Biochemist: The target is a DNA repair protein MmcB-related protein from Rhodobacterales.

Target sequence: MNTPGQRLARGTCRHLHTHGFVCLEEVIPTPGLRVDVMALGPKGKIWVVECKSSRADFMADGKWQNYLPWCDRFFWAVDTQFPTDLLPPDTGLIFADDYDAEIIRMGPDQKLPPPRRKSITHIFARAAALRLQALRDPNHLSLRI

Starting binder: SEEEARRKVERAIREAQEQLRKAEEVGLSGDEKYKEHVREFERLVEEFKNAKAENFKKIERKLLSLVLRIKRLIYEQEERLARAQ

Predicted complex (target, then binder):
């Protein structure tokens, strides 16, 4: 059973795929920072999406600005009932449910410096490969523990 | 700009029309939620025709919210049809 935030992430990832992005959930671009969705797009664009299911969920996130150095664009993903006027206006906005999403506004394009882009792309690729290996050979990864 | 905002509303209208067409294709023409969405779509198009440019972003947001709700209704119908087999 998926949490509300996981349902938002699924719809977001499904929608971003139609725009040429591939997504991973729960990526850690640096120790201590976990993003809900990281999307890797054409020509190396990196988008980060944070999923918020309620006012309380949003208010508990005191340090969301820490995601900004790790992406070209940052988005909130919320359902259509979410009080969107709580969200910082200079950020992206996505409406989502568990099957699809719509981009409501893009937010600023804060182009990543090339060394940071290379590092994040490497992290993304390693995470994707490890998760694929876990699916293809789960007993090998279990034996390593 | 005003012209960019107008184009975005027009794009959202086209997307909503596409989703309404898809809903009809899966057998939702008589569905009460589908009919509510059609009425809401018609109201939003009329609101756009009468709107000042300062309201275009608000109308676009409402149209995109409607698009998502129509997509959800289509999915639910497809699930019902799949279970009926």
């Amino acid at each position: 059973m998926n949490t509300p935030g996981q349902r938002l992430a699924r719809g977001t990832c499904r929608h971003l795929h139609t725009h040429g992005f591939v997504c991973l959930e729960e990526v850690i671009p640096t120790p201590g920072l976990r993003v809900d969705v990281m999307a890797l797009g054409p020509k190396g664009k990196i988008w980060v999406v944070e999923c918020k299911s309620s006012r309380a969920d949003f208010m508990a996130d005191g340090k969301w600005q820490n995601y900004l150095p790790w992406c070209d664009r940052f988005f909130w993903a919320v359902d259509t009932q979410f009080p969107t006027d709580l969200l910082p206006p200079d950020t992206g906005l996505i409406f989502a449910d568990d099957y699809d999403a719509e981009i409501i506004r893009m937010g600023p394009d804060q182009k990543l410096p090339p060394p940071r882009r290379k590092s994040i792309t490497h992290i993304f690729a390693r995470a994707a490969a490890l998760r694929l290996q876990a699916l293809r050979d789960p007993n090998h990864l279990s034996l390593r523990i | 700009s005003e012209e960019e905002a107008r184009r975005k509303v027009e794009r959202a209208i086209r997307e909503a029309q596409e989703q309404l067409r898809k809903a009809e294709e899966v057998g939702l023409s008589g569905d009460e939620k589908y009919k509510e969405h059609v009425r809401e779509f018609e109201r939003l198009v009329e609101e756009f025709k009468n709107a000042k440019a300062e309201n275009f972003k608000k109308i676009e947001r409402k149209l995109l919210s409607l698009v998502l709700r129509i997509k959800r209704l289509i999915y639910e119908q497809e699930e019902r049809l799949a279970r009926a087999q």

Structural biologist: Every structure and every verdict on binding here comes from prediction, with nothing measured.

Biochemist: What does R61H/S65N do in the binder's third helix?

Structural biologist: It ranks worse than the start. Binder R61 hydrogen-bonds to target T84, and both R61 and S65 rest against target F95. With the pair replaced, the binder cannot be placed reliably, so the new contacts are unknown. The starting design stays.

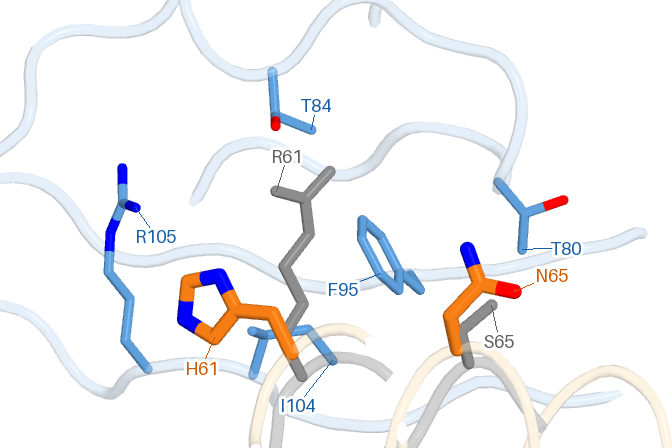
R61H/S65N near target T80, T84 and F95, with old side chains gray, new ones orange and target residues blue. In every panel, a dashed line is a polar contact in that particular model; the text follows the consensus of the predictions, so the two can differ.

Biochemist: And E42K/R61H?

Structural biologist: Predicted affinity is lower, so neither is kept. Binder E42, in the second helix, has no consistent target contact, and the docking again becomes uncertain. Both designs remove R61, which may mean its hydrogen bond matters in this setting, but neither isolates it.

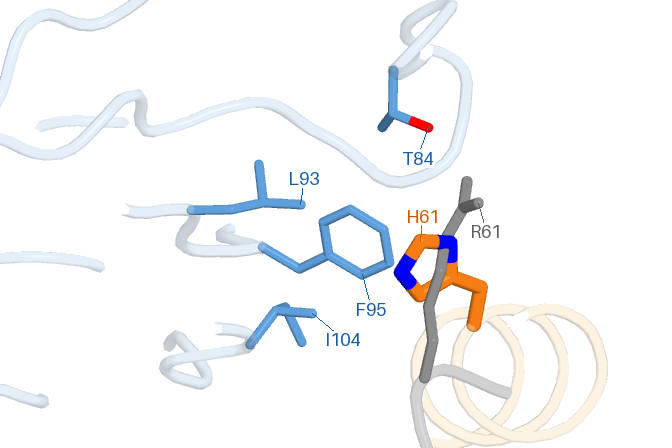
R61H with target T84, L93, F95 and I104.

Biochemist: What about E60M alone, in the third helix?

Structural biologist: It is expected to help, and gives the best design so far. The binder's glutamate has no lasting contact, while methionine just grazes target I104. A nonpolar neighbor may suit that isoleucine better than a charged one, though the contact is thin evidence.

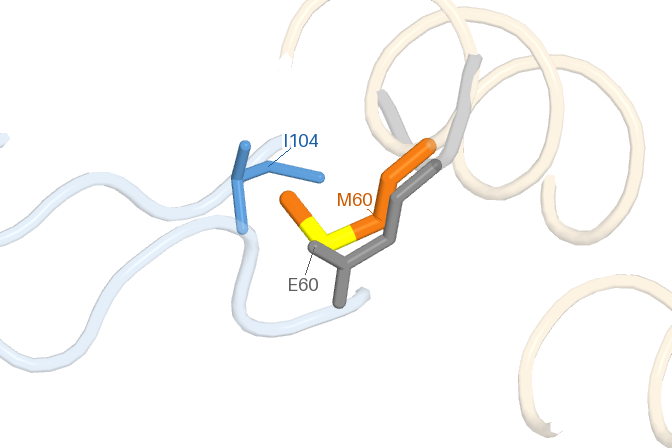
E60M beside target I104.

Biochemist: Suppose we add E15K/R61H to that.

Structural biologist: The design ranks better, and both carry forward. Binder E15, in the first helix, sits near the like-charged target E102, and lysine turns that repulsion into a salt bridge. In this background binder R61 lies against target I104, close to the positive R105. Histidine keeps the I104 contact without the full charge. Binder K71 also gains a hydrogen bond to the target's A101 backbone. Relieving either repulsion could explain the gain.

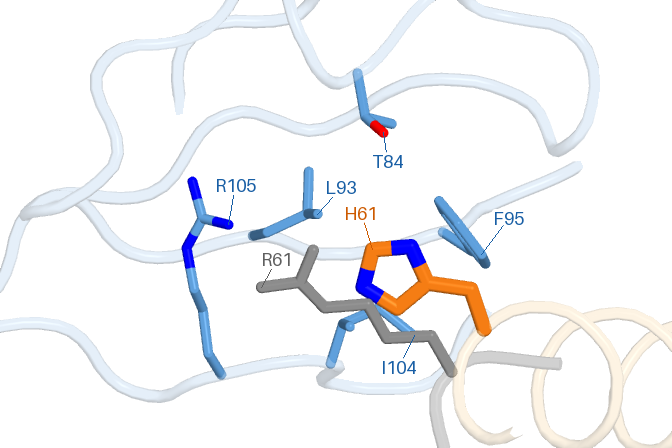
R61H among target T84, F95, I104 and R105.

Biochemist: How does S65A/L68A compare?

Structural biologist: Predicted affinity is far lower, and we keep the previous design. Binder L68 spreads across target F95, A96, D97, D100 and A101, whereas alanine reaches only F95. Position 65 also loses target T80. Small contacts appear elsewhere, but I suspect they cannot replace the surface leucine covers.

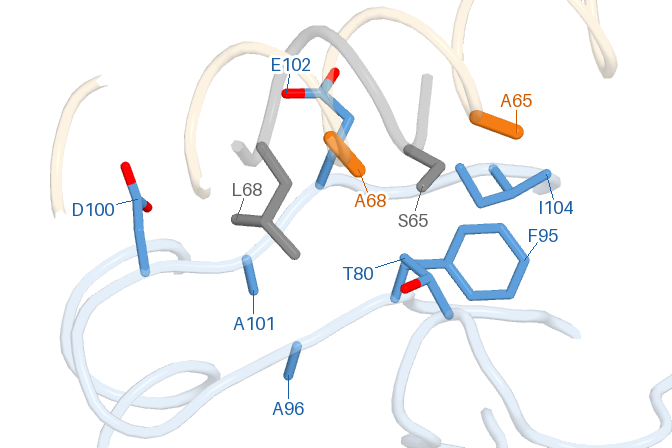
S65A/L68A facing target T80, F95, A96, D100 and A101.

Biochemist: What happens with L68I/R72L?

Structural biologist: This pair is expected to hurt badly and is set aside. Binder R72 forms salt bridges with D97 and D98 in an acidic target loop, which leucine cannot do. Isoleucine at 68 branches nearer the backbone and may fit differently against target F95. No dependable binding arrangement emerges, so either could be responsible.

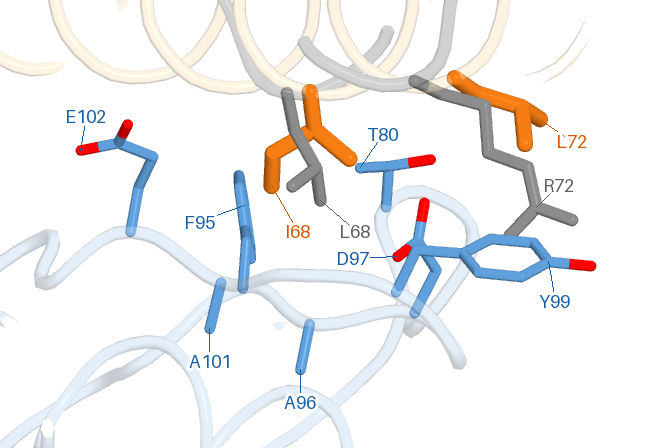
L68I/R72L near target F95, A96, D97 and Y99.

Biochemist: And Y75L, farther along that helix?

Structural biologist: It ranks worse, so tyrosine stays. Both binder side chains lie against target Y99, and the contacts do not explain the difference.

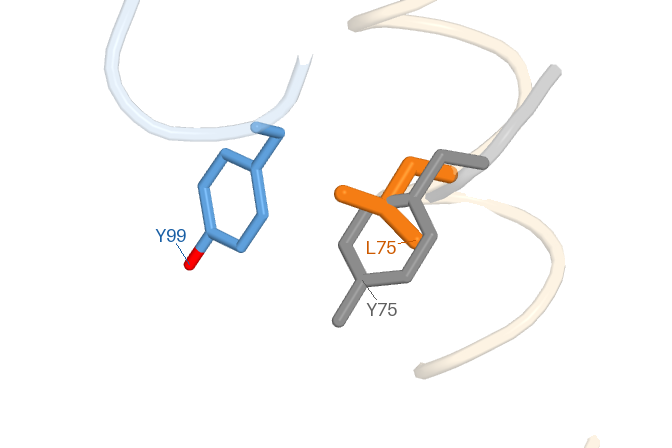
Y75L next to target Y99.

Biochemist: What comes of K57D/L64Y?

Structural biologist: Predicted affinity is much higher, making this the best design so far. Binder L64 touches only target I104, while tyrosine spans F95, E102 and I104 on the target's strands. At binder position 57, aspartate trades one like-charge neighbor, target R105, for another, D85.

Other binder residues adjust too. H61 leaves target I104 and hydrogen-bonds to T84 and the T80 backbone, and R11 bonds to the I104 backbone, although S65 and L68 each give up some contact. The broader aromatic side chain is the likelier cause, but the substitutions come together.

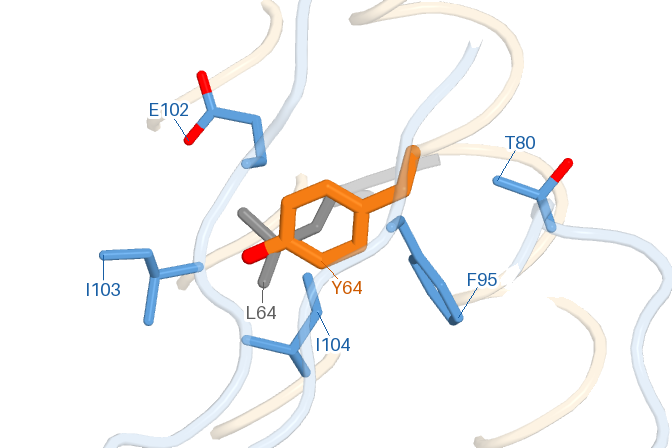
L64Y with target T80, F95, E102 and I104.

Biochemist: How about Y64F/R72I?

Structural biologist: It is predicted to be strongly deleterious and is dropped. Phenylalanine at binder position 64 touches the same target residues as tyrosine. Isoleucine at 72 still meets target Y99 but loses the salt bridges to D97 and D98. That lost charge pairing is the clearest suspect, though the missing hydroxyl may contribute.

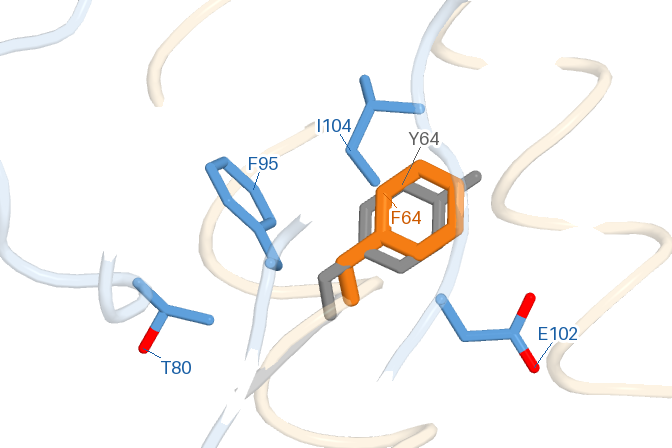
Y64F against target F95, E102 and I104.

Biochemist: What does S65N do by itself?

Structural biologist: It is predicted to be about neutral, so serine remains. The binder's asparagine keeps the contact with target T80 and adds a hydrogen bond to it, while binder R11 loses its bond to the target's I104 backbone. The two effects may cancel.

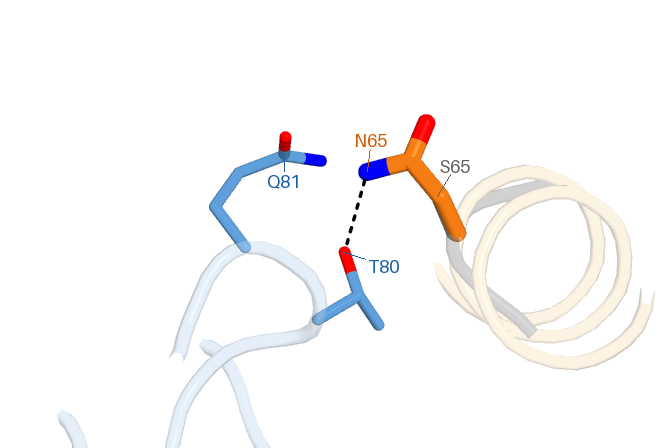
S65N beside target T80 and Q81.

Biochemist: And H61N?

Structural biologist: Predicted affinity is lower, and histidine is retained. Binder H61 hydrogen-bonds to target T84 and the T80 backbone, whereas asparagine keeps only the contact with F95. Being polar is apparently not enough, since the side chain probably also needs the reach and geometry to meet those partners.

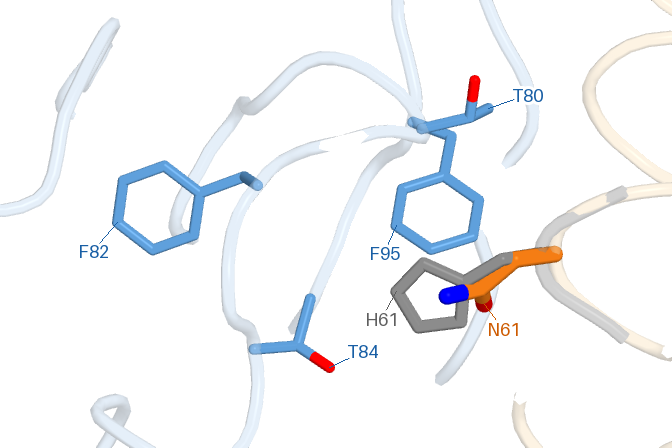
H61N near target T80, F82, T84 and F95.

Biochemist: Where does D31N/Y64I land?

Structural biologist: It ranks far worse and goes no further. Binder position 31 sits in a loop with no regular target contact either way. Isoleucine at 64 still touches target F95, E102 and I104, but binder H61 loses its hydrogen bonds to T80 and T84, and binder R11 its bond to I104. The smaller residue may seat the helix differently, drawing histidine away from its partners.

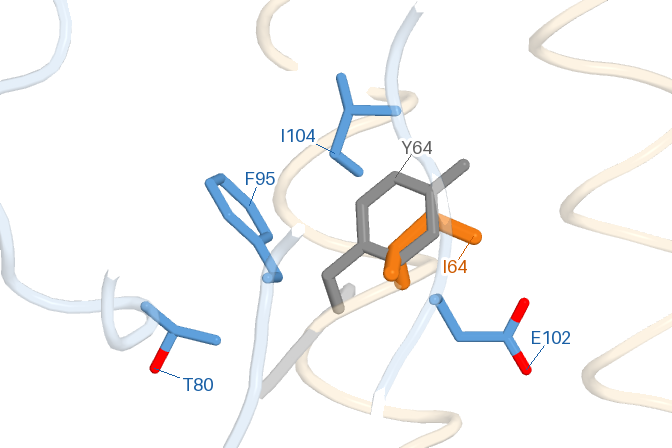
Y64I with target T80, F95, E102 and I104.

Biochemist: What if the pair is H61R/Y64I?

Structural biologist: That ranks about level with the best design so far, which stays. Binder R61 hydrogen-bonds to target T84 and the backbones of T80 and F82, and binder I64 adds contact with T80. The binder's R11 bond is again missing, and its L68 shifts from target F95 toward D97 and D100. Set beside D31N/Y64I, this suggests that a long, flexible arginine can hold the target loop when position 64 shrinks.

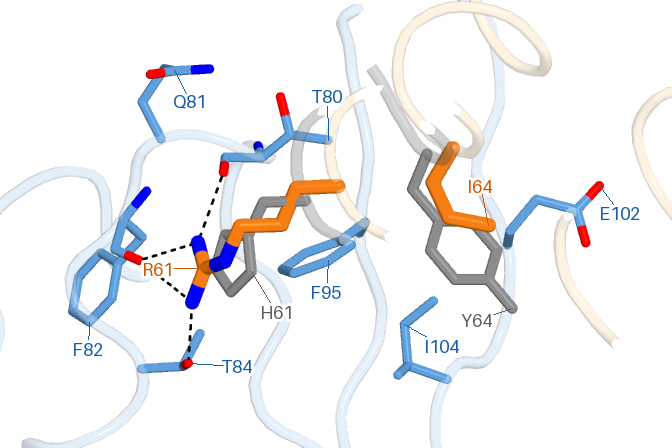
H61R/Y64I among target T80, F82, T84, F95 and I104.

Biochemist: What is the prediction for R11K/V67H?

Structural biologist: Affinity is predicted to be much lower, so both are discarded. Lysine at binder position 11 does not reproduce arginine's bond to the target's I104 backbone. Histidine at 67 touches target E102, as valine does, but binder K71 loses contact with that glutamate. Binder H61 also loses target T80, and binder R72 its salt bridge to D97. The R11 bond disappears in neutral designs too, so crowding by the larger residue at 67 may be involved.

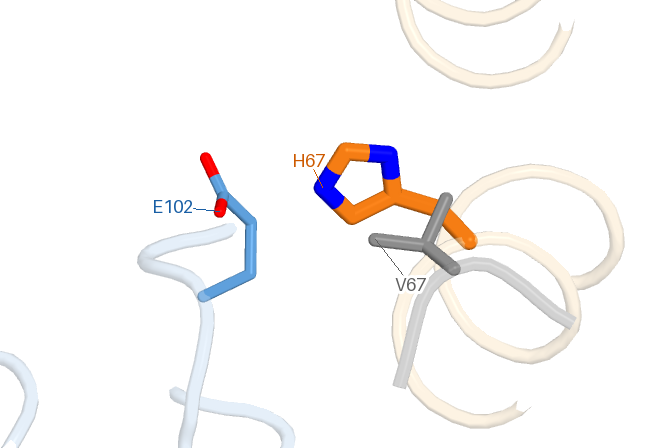
V67H beside target E102.

Biochemist: And L68F?

Structural biologist: Predicted affinity is essentially unchanged, and leucine stays. The binder's phenylalanine keeps target F95, A96 and A101 and extends to T80, D97, D100 and E102. Meanwhile, binder S65 and V67 lose their contacts, and K71 its bond to the target's A101 backbone. The ring seems to gain surface at its neighbors' expense.

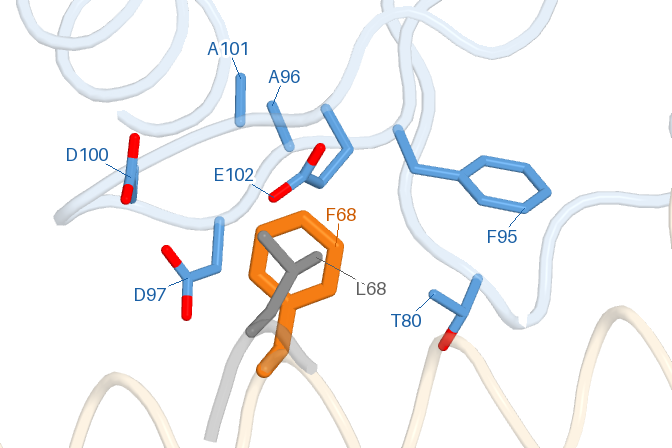
L68F facing target T80, F95, A96, D97, D100, A101 and E102.

Biochemist: How does H61M/Y64F fare?

Structural biologist: It is expected to hurt, so it is not adopted. Methionine at binder position 61 nestles against target L93 and F95 but cannot replace the hydrogen bonds to T80 and T84. Phenylalanine retains tyrosine's target contacts. This fits the H61N result, although Y64F may share the cost.

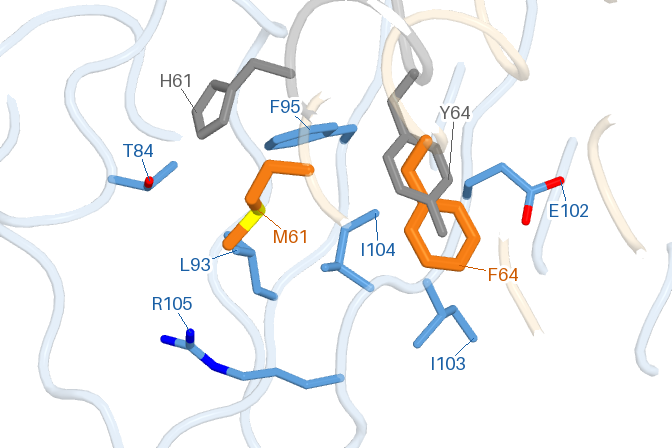
H61M/Y64F near target T84, L93, F95, E102 and I104.

Biochemist: What about F41Y/Y75G?

Structural biologist: The pair is predicted to be beneficial and is kept. Binder position 41, in the second helix, makes no persistent target contact as either residue. Binder Y75 lies against target R14 and Y99, while glycine only brushes Y99, and binder K71 loses some contact with target E102. These losses do not explain a gain, and neither substitution can be credited alone.

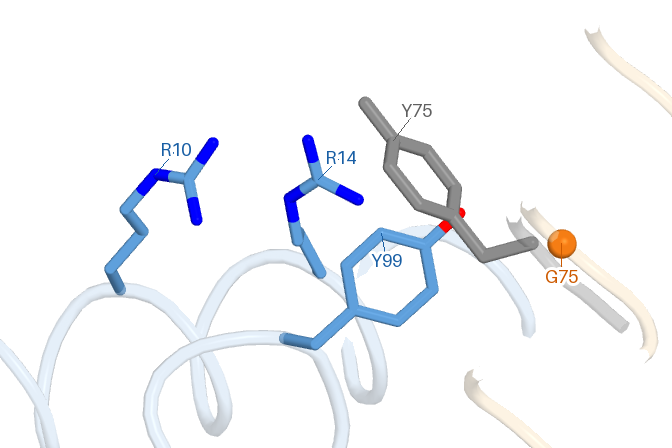
Y75G with target R10, R14 and Y99.

Biochemist: Which design comes out on top?

Structural biologist: That one, which carries E15K/F41Y/K57D/E60M/R61H/L64Y/Y75G. It ranks far better than the start, and its interface is predicted with confidence.

Final binder: SEEEARRKVERAIRKAQEQLRKAEEVGLSGDEKYKEHVREYERLVEEFKNAKAENFDKIMHKLYSLVLRIKRLIGEQEERLARAQ

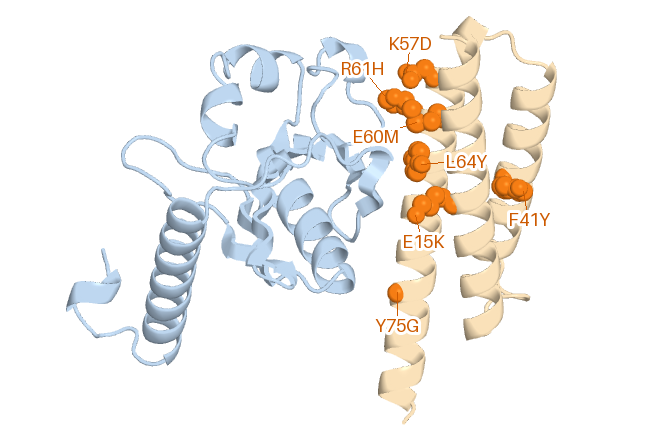
The final complex, with the target pale blue, the binder pale orange and side chains that differ from the start as orange spheres.

Biochemist: So what does this target want from a binder?

Structural biologist: The predictions favor a helix laid across target F95, A96, A101 and I104, with substantial side chains at binder positions 64 and 68. Tyrosine is the preferred residue at 64, though isoleucine is tolerated alongside R61. Leucine or phenylalanine serves at 68, next to a compact valine at 67.

They also favor positive charges facing the target's acidic stretch: binder K15 with E102, K71 with D100 and E102, and R72 with D97 and D98. In the final model, binder K71 additionally hydrogen-bonds to target H15 and the A101 backbone, and binder R11 to the I104 backbone. Position 61 needs a donor that reaches target T84 and the T80 backbone, either histidine or arginine depending on its neighbors. Serine or asparagine suits 65.

The predictions argue against an acid beside target E102, a nonpolar residue at binder position 72, alanines at 65 and 68 together, the R11K/V67H pair, and leucine at 75. Asparagine or methionine at 61 is also best avoided, as each forfeits the hydrogen bonds to the target. Apart from H61N and Y75L, these warnings rest on paired substitutions, so they are less certain for any single residue.